Student: A lone tyrosine sits among the isoleucines of this site, on a cold shock domain-containing protein from an unclassified Bradyrhizobium.

The target sequence is: MNGYGTIETIYRQLGIGVIKKENGEQVIFTAGAVKGGDAGFQDLTEGDKVHYRVFKDQIGSIGIARDVWTKHESK

The starting nanobody is: QVQLVESGGGLVQPGGSLRLSCAASRSISNMLLVGWYRQAPGKERESVASHIIIGRIDYADSVKGRFTISRDNAKNTVYLQMNSLKPEDTAVYYCTTRELGGRSNSWGQGTQVTVSS

A model of the two together, with the target as the first chain:
Amino acid sequence: MNGYGTIETIYRQLGIGVIKKENGEQVIFTAGAVKGGDAGFQDLTEGDKVHYRVFKDQIGSIGIARDVWTKHESK
Amino acid sequence: QVQLVESGGGLVQPGGSLRLSCAASRSISNMLLVGWYRQAPGKERESVASHIIIGRIDYADSVKGRFTISRDNAKNTVYLQMNSLKPEDTAVYYCTTRELGGRSNSWGQGTQVTVSS
Repeated sequence: MNGYGTIETIYRQLGIGVIKKENGEQVIFTAGAVKGGDAGFQDLTEGDKVHYRVFKDQIGSIGIARDVWTKHESK
Repeated sequence: QVQLVESGGGLVQPGGSLRLSCAASRSISNMLLVGWYRQAPGKERESVASHIIIGRIDYADSVKGRFTISRDNAKNTVYLQMNSLKPEDTAVYYCTTRELGGRSNSWGQGTQVTVSS
């Protein structure tokens, strides 16, 4: 499912980010999920607006994103 | 790739308890996710309990208050304590992990839990 949210926290040492959805729920992602790879991840900062995709196959209720990109990048 | 081996399943009467164990071939202290899923015959696999590295623990609504996920990082082992078991809990239970930077989860082969009179 595609979604939209705001970067809440970046754990750079772990390569992990947290997106806050409009409803207050969180989605977690790794640097490997970001368009542009590590460079794309390092360019993200708290407050950035991002699009994301969650696939049901492994991450069900935990909301871990497989793809993350900024509003200005096509998926 | 981490290897996962589940144990502790079996046949138990309603109201009983079981403790599932999942031994990992590598350290679990830095896994993005450790967790338990289950699949009943004819049903889709569903999340039961998850422990995410940032400290978040999630349970399926159907097991909340009855099941507890825990782990022992020194033994590289994840546990699922299942209390007050019901026939609806009958399923194959799978341990899963996802490494930091990993693109997919590793899965165990599963352990059968049967709750029946």

How should I read the comparisons?

Tutor: Every structure and outcome here is a computed prediction, with no measurement behind it. Each trial modifies the best design so far, called the reference. Numbering runs sequentially along each chain, without an antibody scheme.

Student: Compare the Ile52Pro variant with the starting nanobody: which binds more tightly?

Tutor: The variant is predicted to, by far, and becomes the reference. The starting design has no reliable placement on the target, whereas Pro52 in CDR2 now rests against target Ile28 and Ile62. Its compact, nonpolar ring may suit these isoleucines while stiffening the loop.

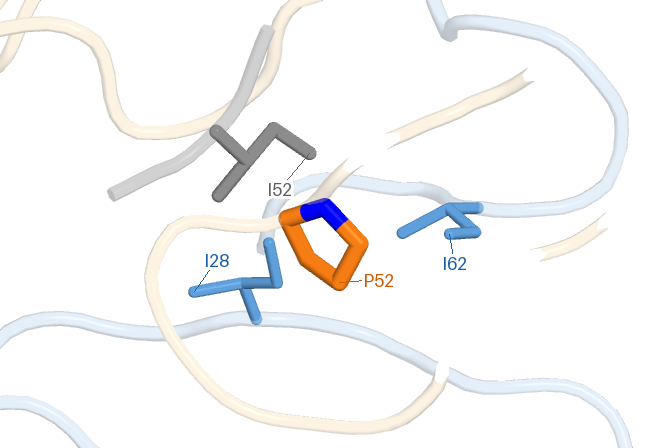
Ile52Pro beside target Ile28 and Ile62, with the old side chain gray, the new one orange and target residues blue. In every panel, a dashed line is a polar contact in that particular model; the text counts only contacts that most of the models share.

Student: What is the expected effect of Arg98Met on binding?

Tutor: It is expected to diminish binding greatly, so Arg98 stays. This CDR3 arginine lies against target Phe55 and Ile64 and hydrogen-bonds to the Asp57 backbone. Methionine cannot donate that bond and meets target Tyr11 instead. Binder Asn105 also loses its packing against target Asp57 and Ile59.

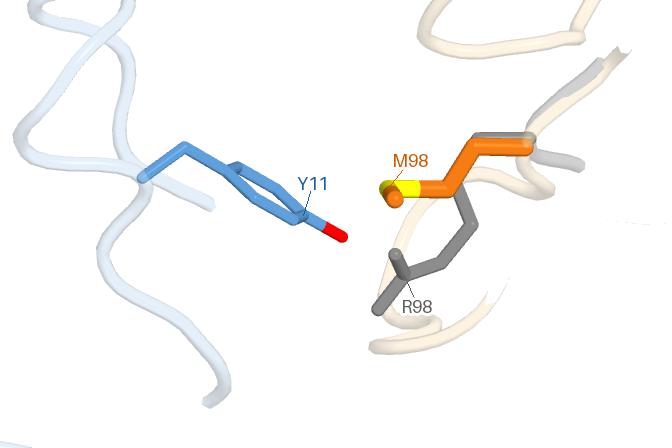
Arg98Met near target Tyr11, with the old binder laid onto the new pose.

Student: How does Asp58Asn + Leu100Arg + Gly102Arg affect the bound state?

Tutor: The modelled bound state is stabilised, and all three mutations carry forward. In CDR3, Leu100 only grazes target Thr30, while Arg100 packs against it and hydrogen-bonds to the target's Leu14 backbone. CDR2 position 58 bonds to target Ser61 either way, and position 102 goes from brushing target Phe55 to having no steady partner. Arg100 looks the likeliest contributor, though this trial cannot separate them.

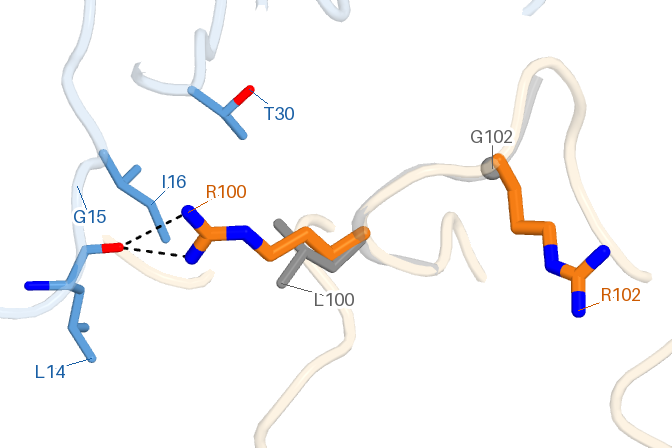
Leu100Arg and Gly102Arg with target Leu14, Gly15, Ile16 and Thr30.

Student: What does Pro52Ile + Arg100Leu do to the strength of the complex?

Tutor: It weakens the predicted complex sharply, so neither mutation is kept. The nanobody adopts another pose. Position 52 leaves target Ile28 and Ile62 and merely skims Leu14 and Ile16. Leu100 gives up arginine's contacts to lie on target Val18, Gln26, Ile28 and Ile62, with its backbone bonded to Gln26. These new contacts apparently do not compensate.

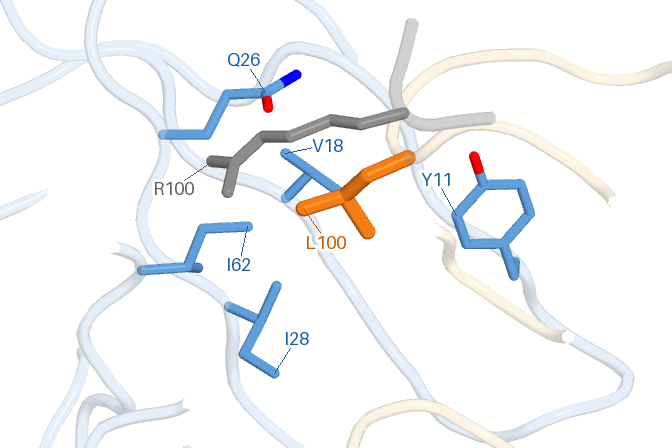
Arg100Leu with target Val18, Gln26, Ile28 and Ile62, the old binder laid onto the new pose.

Student: Does Ile54Arg make a better or a worse binder?

Tutor: A far worse one in the prediction, and the reference stands. Ile54 in CDR2 nestles against target Tyr11, Ile16, Gly17 and Val18. With arginine, no dependable pose emerges, probably because this nonpolar patch accommodates a charge poorly.

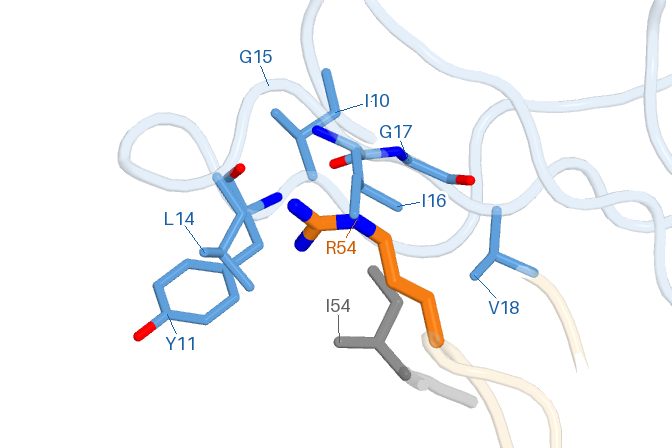
Ile54Arg laid onto the earlier pose, near target Tyr11, Ile16, Gly17 and Val18.

Student: Which binds more tightly, Ile54Met + Arg56Gly or the reference?

Tutor: The reference, by a wide predicted margin, so it stays. Its Arg56 forms a salt bridge with target Glu8, bonds to the Gly24 backbone, and holds Gln26 through packing and its own backbone. Glycine removes that side chain, while methionine puts a more flexible one at the Tyr11 patch. The variant cannot be placed reliably, and either mutation could be responsible.

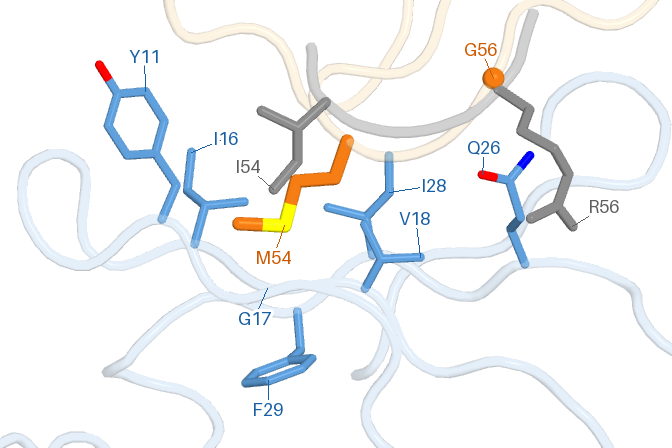
Ile54Met + Arg56Gly laid onto the earlier pose, near target Tyr11, Ile16, Val18 and Gln26.

Student: What effect should I expect from Leu33Val + Arg98Phe?

Tutor: It is expected to enhance binding, and this becomes the reference. In CDR1, Val33 keeps leucine's contacts with target Ile59, Ile62 and Ile64 but releases Ile28. Binder Leu32 takes up Ile28 and leaves Ile64. Phe98 retains target Phe55 and Ile64 and packs against Asp57 in place of the hydrogen bond. Elsewhere, binder Asn58 gains a bond to target Gln26, and binder Ser50 loses one to the Ile59 backbone. An aromatic ring plausibly suits the surface around Phe55, but neither mutation is tested alone.

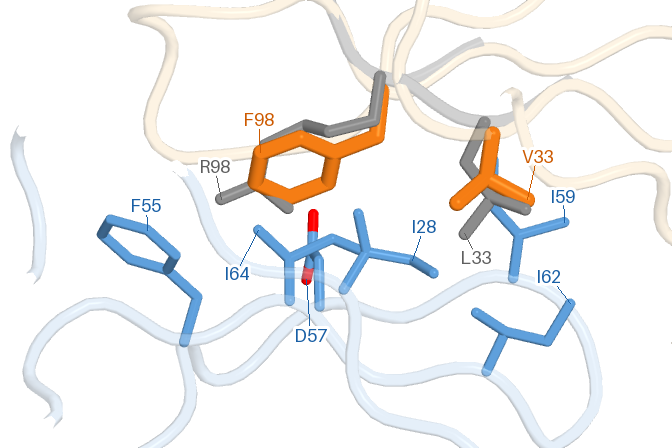
Leu33Val + Arg98Phe with target Ile28, Phe55, Asp57, Ile59, Ile62 and Ile64.

Student: How would you characterise the impact of Gly35Ser on the bound state?

Tutor: The computed bound state is strongly destabilised, so glycine remains. Gly35 in CDR1 lightly touches target Ile59, while serine finds no lasting contact. Binder Val33 loses target Ile59 and Ile64, and binder Ser50 also loses Ile59, although binder Leu32 and Asn58 pick up Ile64 and Ile62 respectively. Even a small side chain here seems to disturb the fit around Ile59.

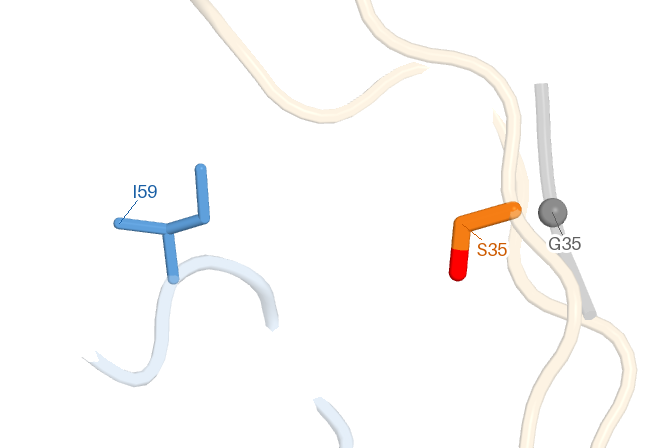
Gly35Ser beside target Ile59.

Student: What does Val33Trp + Pro52Trp + Arg103Phe do to the complex?

Tutor: It is predicted to weaken it greatly and is discarded. Of their predecessors' target partners, Trp33 keeps only Ile64 and Trp52 only Ile28. Phe103 in CDR3 preserves packing against target Phe55 and removes a positive charge near target Arg66. Despite some gains elsewhere, binder Leu32 loses target Ile16 and Ile28, and framework Tyr37 loses its bond to the target's Gly60 backbone. The tryptophans may simply be too bulky.

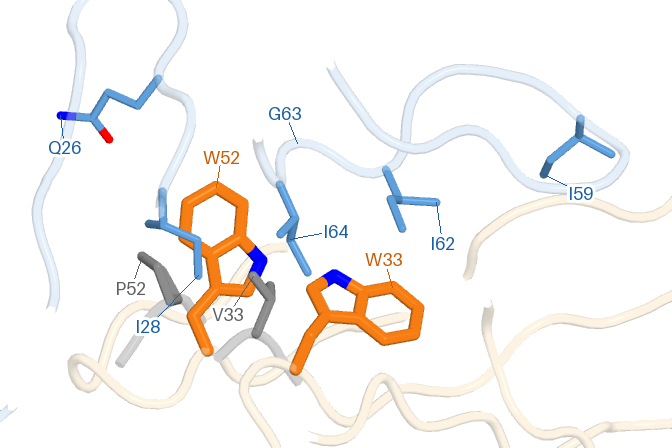
Val33Trp and Pro52Trp with target Ile28, Ile59, Ile62 and Ile64.

Student: Is the binder better or worse with Thr96Asn + Phe98Tyr + Asn105Lys?

Tutor: Worse, according to the prediction, so the reference holds. Position 96 touches target Ile59 either way. Tyr98 gains target Gln58 and Ile59 but leaves Phe55, and Lys105 adds a salt bridge with target Asp57 to asparagine's contacts. Binder Val33 and Tyr37 lose packing against target Ile64 and Ile59 respectively. The lost nonpolar contacts may outweigh the new charge pair.

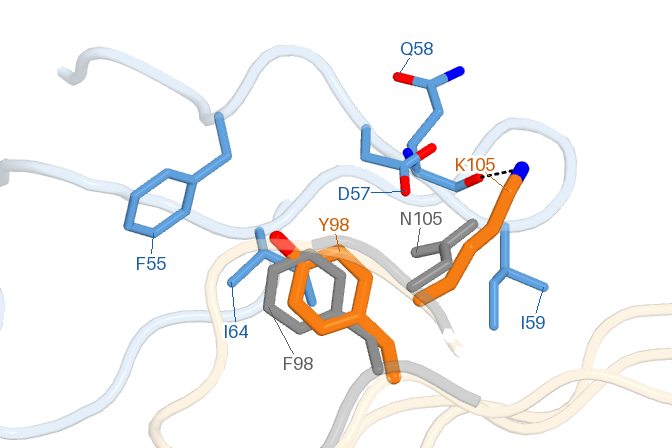
Phe98Tyr and Asn105Lys with target Phe55, Asp57, Gln58, Ile59 and Ile64.

Student: Compare Ser50Ile + Asn58Tyr + Phe98His with the reference: which holds the target more tightly?

Tutor: The reference is predicted to, by far, and is retained. Its Ser50 touches target Ile59, its Asn58 bonds to Gln26, and its Phe98 covers Phe55, Asp57 and Ile64. The variant enlarges two side chains and makes the third more polar, but with no trustworthy pose, contacts cannot show which matters.

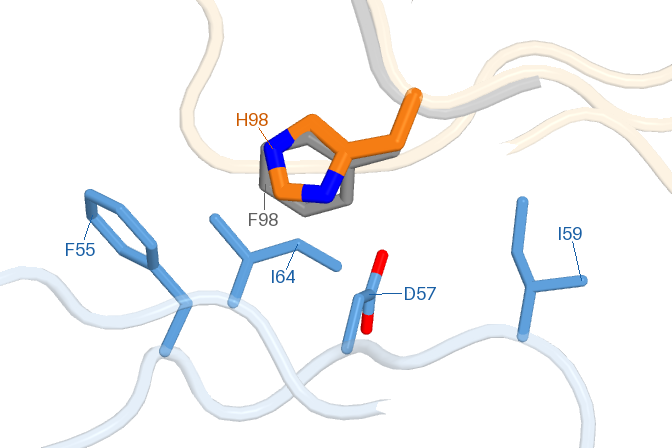
Phe98His laid onto the earlier pose, near target Phe55, Asp57, Ile59 and Ile64.

Student: What is the expected effect of Arg100Leu alone?

Tutor: It is expected to diminish binding severely, so Arg100 stays. In the reference, arginine bonds to the backbone of target Leu14 and Gly15 and packs against Ile16 and Thr30. Leucine's side chain cannot make those bonds, and it meets target Val18 and Ile62 in a different pose. This suggests that Arg100 helps set the nanobody's orientation.

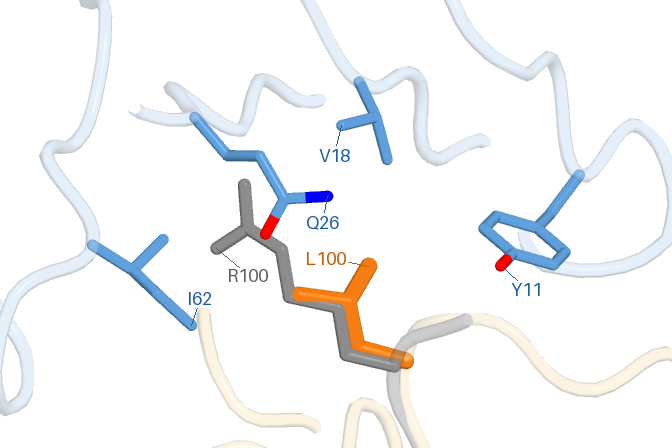
Arg100Leu with target Tyr11, Val18, Gln26 and Ile62, the old binder laid onto the new pose.

Student: How does Val33Ile affect the bound state?

Tutor: Its modelled stability is essentially unaltered, and Val33 is kept. Isoleucine retains target Ile59, Ile62 and Ile64 and adds Ile28, while binder Leu32 gains Ile64. There seems to be room for another carbon, without a clear benefit.

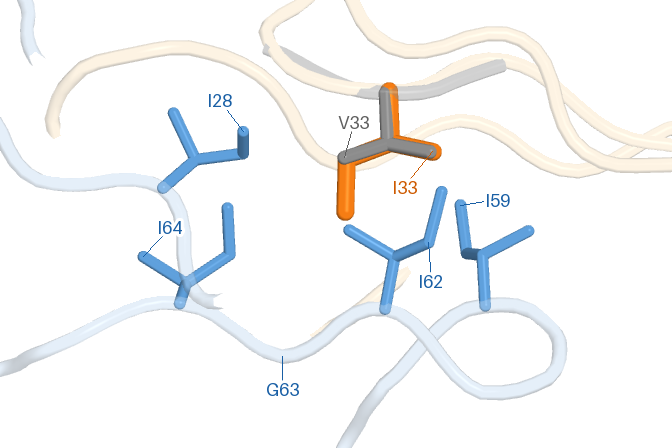
Val33Ile with target Ile28, Ile59, Ile62 and Ile64.

Student: What does Ile53Arg + Ile54Leu + Thr96Leu do to the strength of the complex?

Tutor: It weakens it drastically in the prediction, and none is adopted. In the reference, Ile53 rests on target Ile16, Ile54 on the Tyr11 patch and Thr96 on Ile59. The variant has no settled placement. Added charge, altered branching or extra bulk could each contribute.

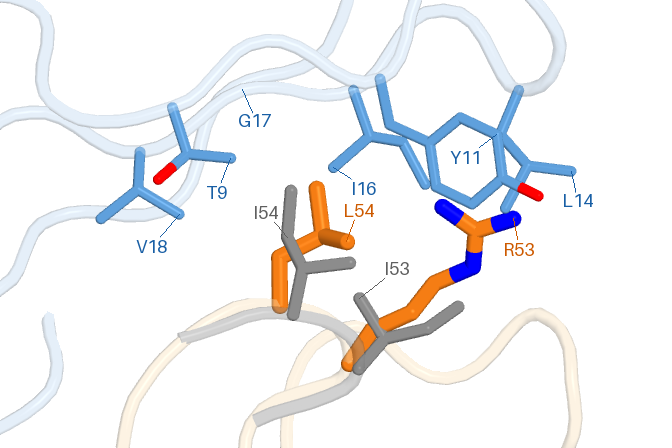
Ile53Arg and Ile54Leu laid onto the earlier pose, near target Tyr11, Leu14, Ile16 and Val18.

Student: Does Pro52Ile alone give a better or a worse binder?

Tutor: A much worse predicted binder, so proline stays. Both residues contact target Ile28 and Ile62, but with isoleucine, binder Val33, Ser50 and Ile54 lose target Ile62, Ile59 and Ile16 respectively. Proline's advantage may therefore lie in shaping the loop and seating its neighbours.

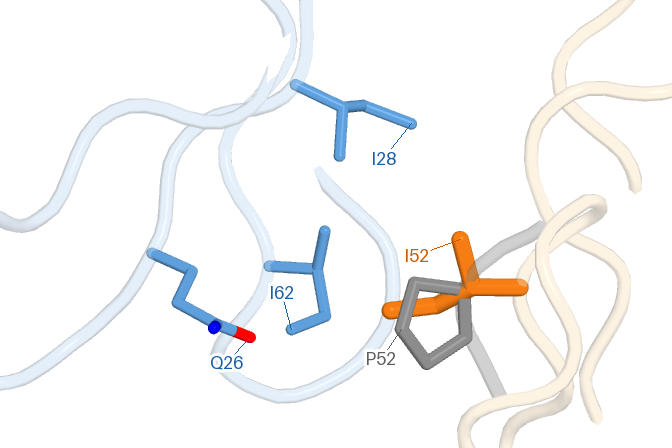
Pro52Ile with target Gln26, Ile28 and Ile62.

Student: Which binds more tightly, Ile54Phe or the reference?

Tutor: Neither; they look equivalent in the prediction, and Ile54 remains. Phenylalanine keeps target Tyr11 and Ile16 and trades Gly17 and Val18 for Leu14. Binder Leu32 loses target Ile16, and binder Asn58 its bond to Gln26. The patch appears to accept more than one hydrophobic shape.

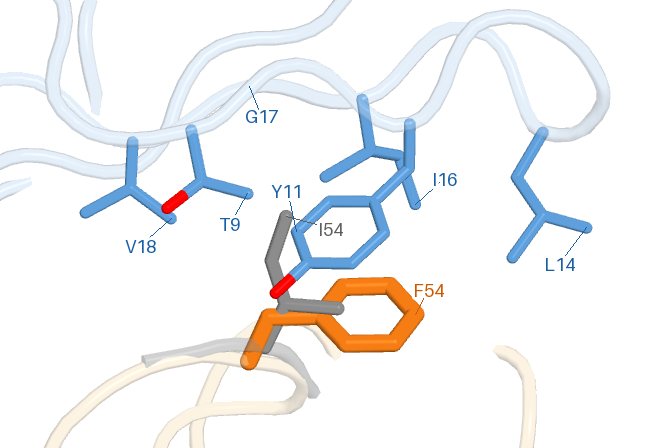
Ile54Phe with target Tyr11, Leu14, Ile16, Gly17 and Val18.

Student: Which design is best overall?

Tutor: The one carrying Leu33Val + Ile52Pro + Asp58Asn + Arg98Phe + Leu100Arg + Gly102Arg. It is predicted to bind far better than the start, with a confidently modelled interface.

Its sequence is: QVQLVESGGGLVQPGGSLRLSCAASRSISNMLVVGWYRQAPGKERESVASHPIIGRINYADSVKGRFTISRDNAKNTVYLQMNSLKPEDTAVYYCTTFERGRRSNSWGQGTQVTVSS

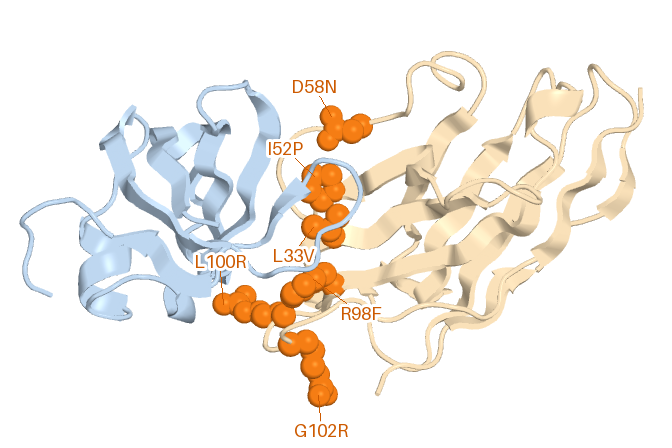
The whole final complex, with the target pale blue, the binder pale orange and side chains that differ from the start as orange spheres.

Student: So what does this target want from a binder?

Tutor: The predictions favour closely fitted nonpolar side chains over the target's Ile28, Ile59, Ile62 and Ile64. On the binder, that means proline at 52 and valine or isoleucine at 33, supported by Leu32, with glycine at 35. The target's Tyr11 patch takes isoleucine or phenylalanine at binder position 54, and target Phe55 pairs with phenylalanine at 98, though that gain comes only in company with Val33.

Around this core, they favour polar anchors, most clearly binder Arg100 reaching the backbone of target Leu14 and Gly15. The best design also pairs its Arg56 with target Glu8, Asn58 with Gln26, and Tyr37 and Asn105 with the target loop from Asp57 to Gly60.

They disfavour serine at 35, isoleucine at 52, arginine at 54, methionine at 98 and leucine at 100. Tryptophans at 33 and 52 and the loss of Arg56 also look best avoided, although that evidence comes only from combined mutations.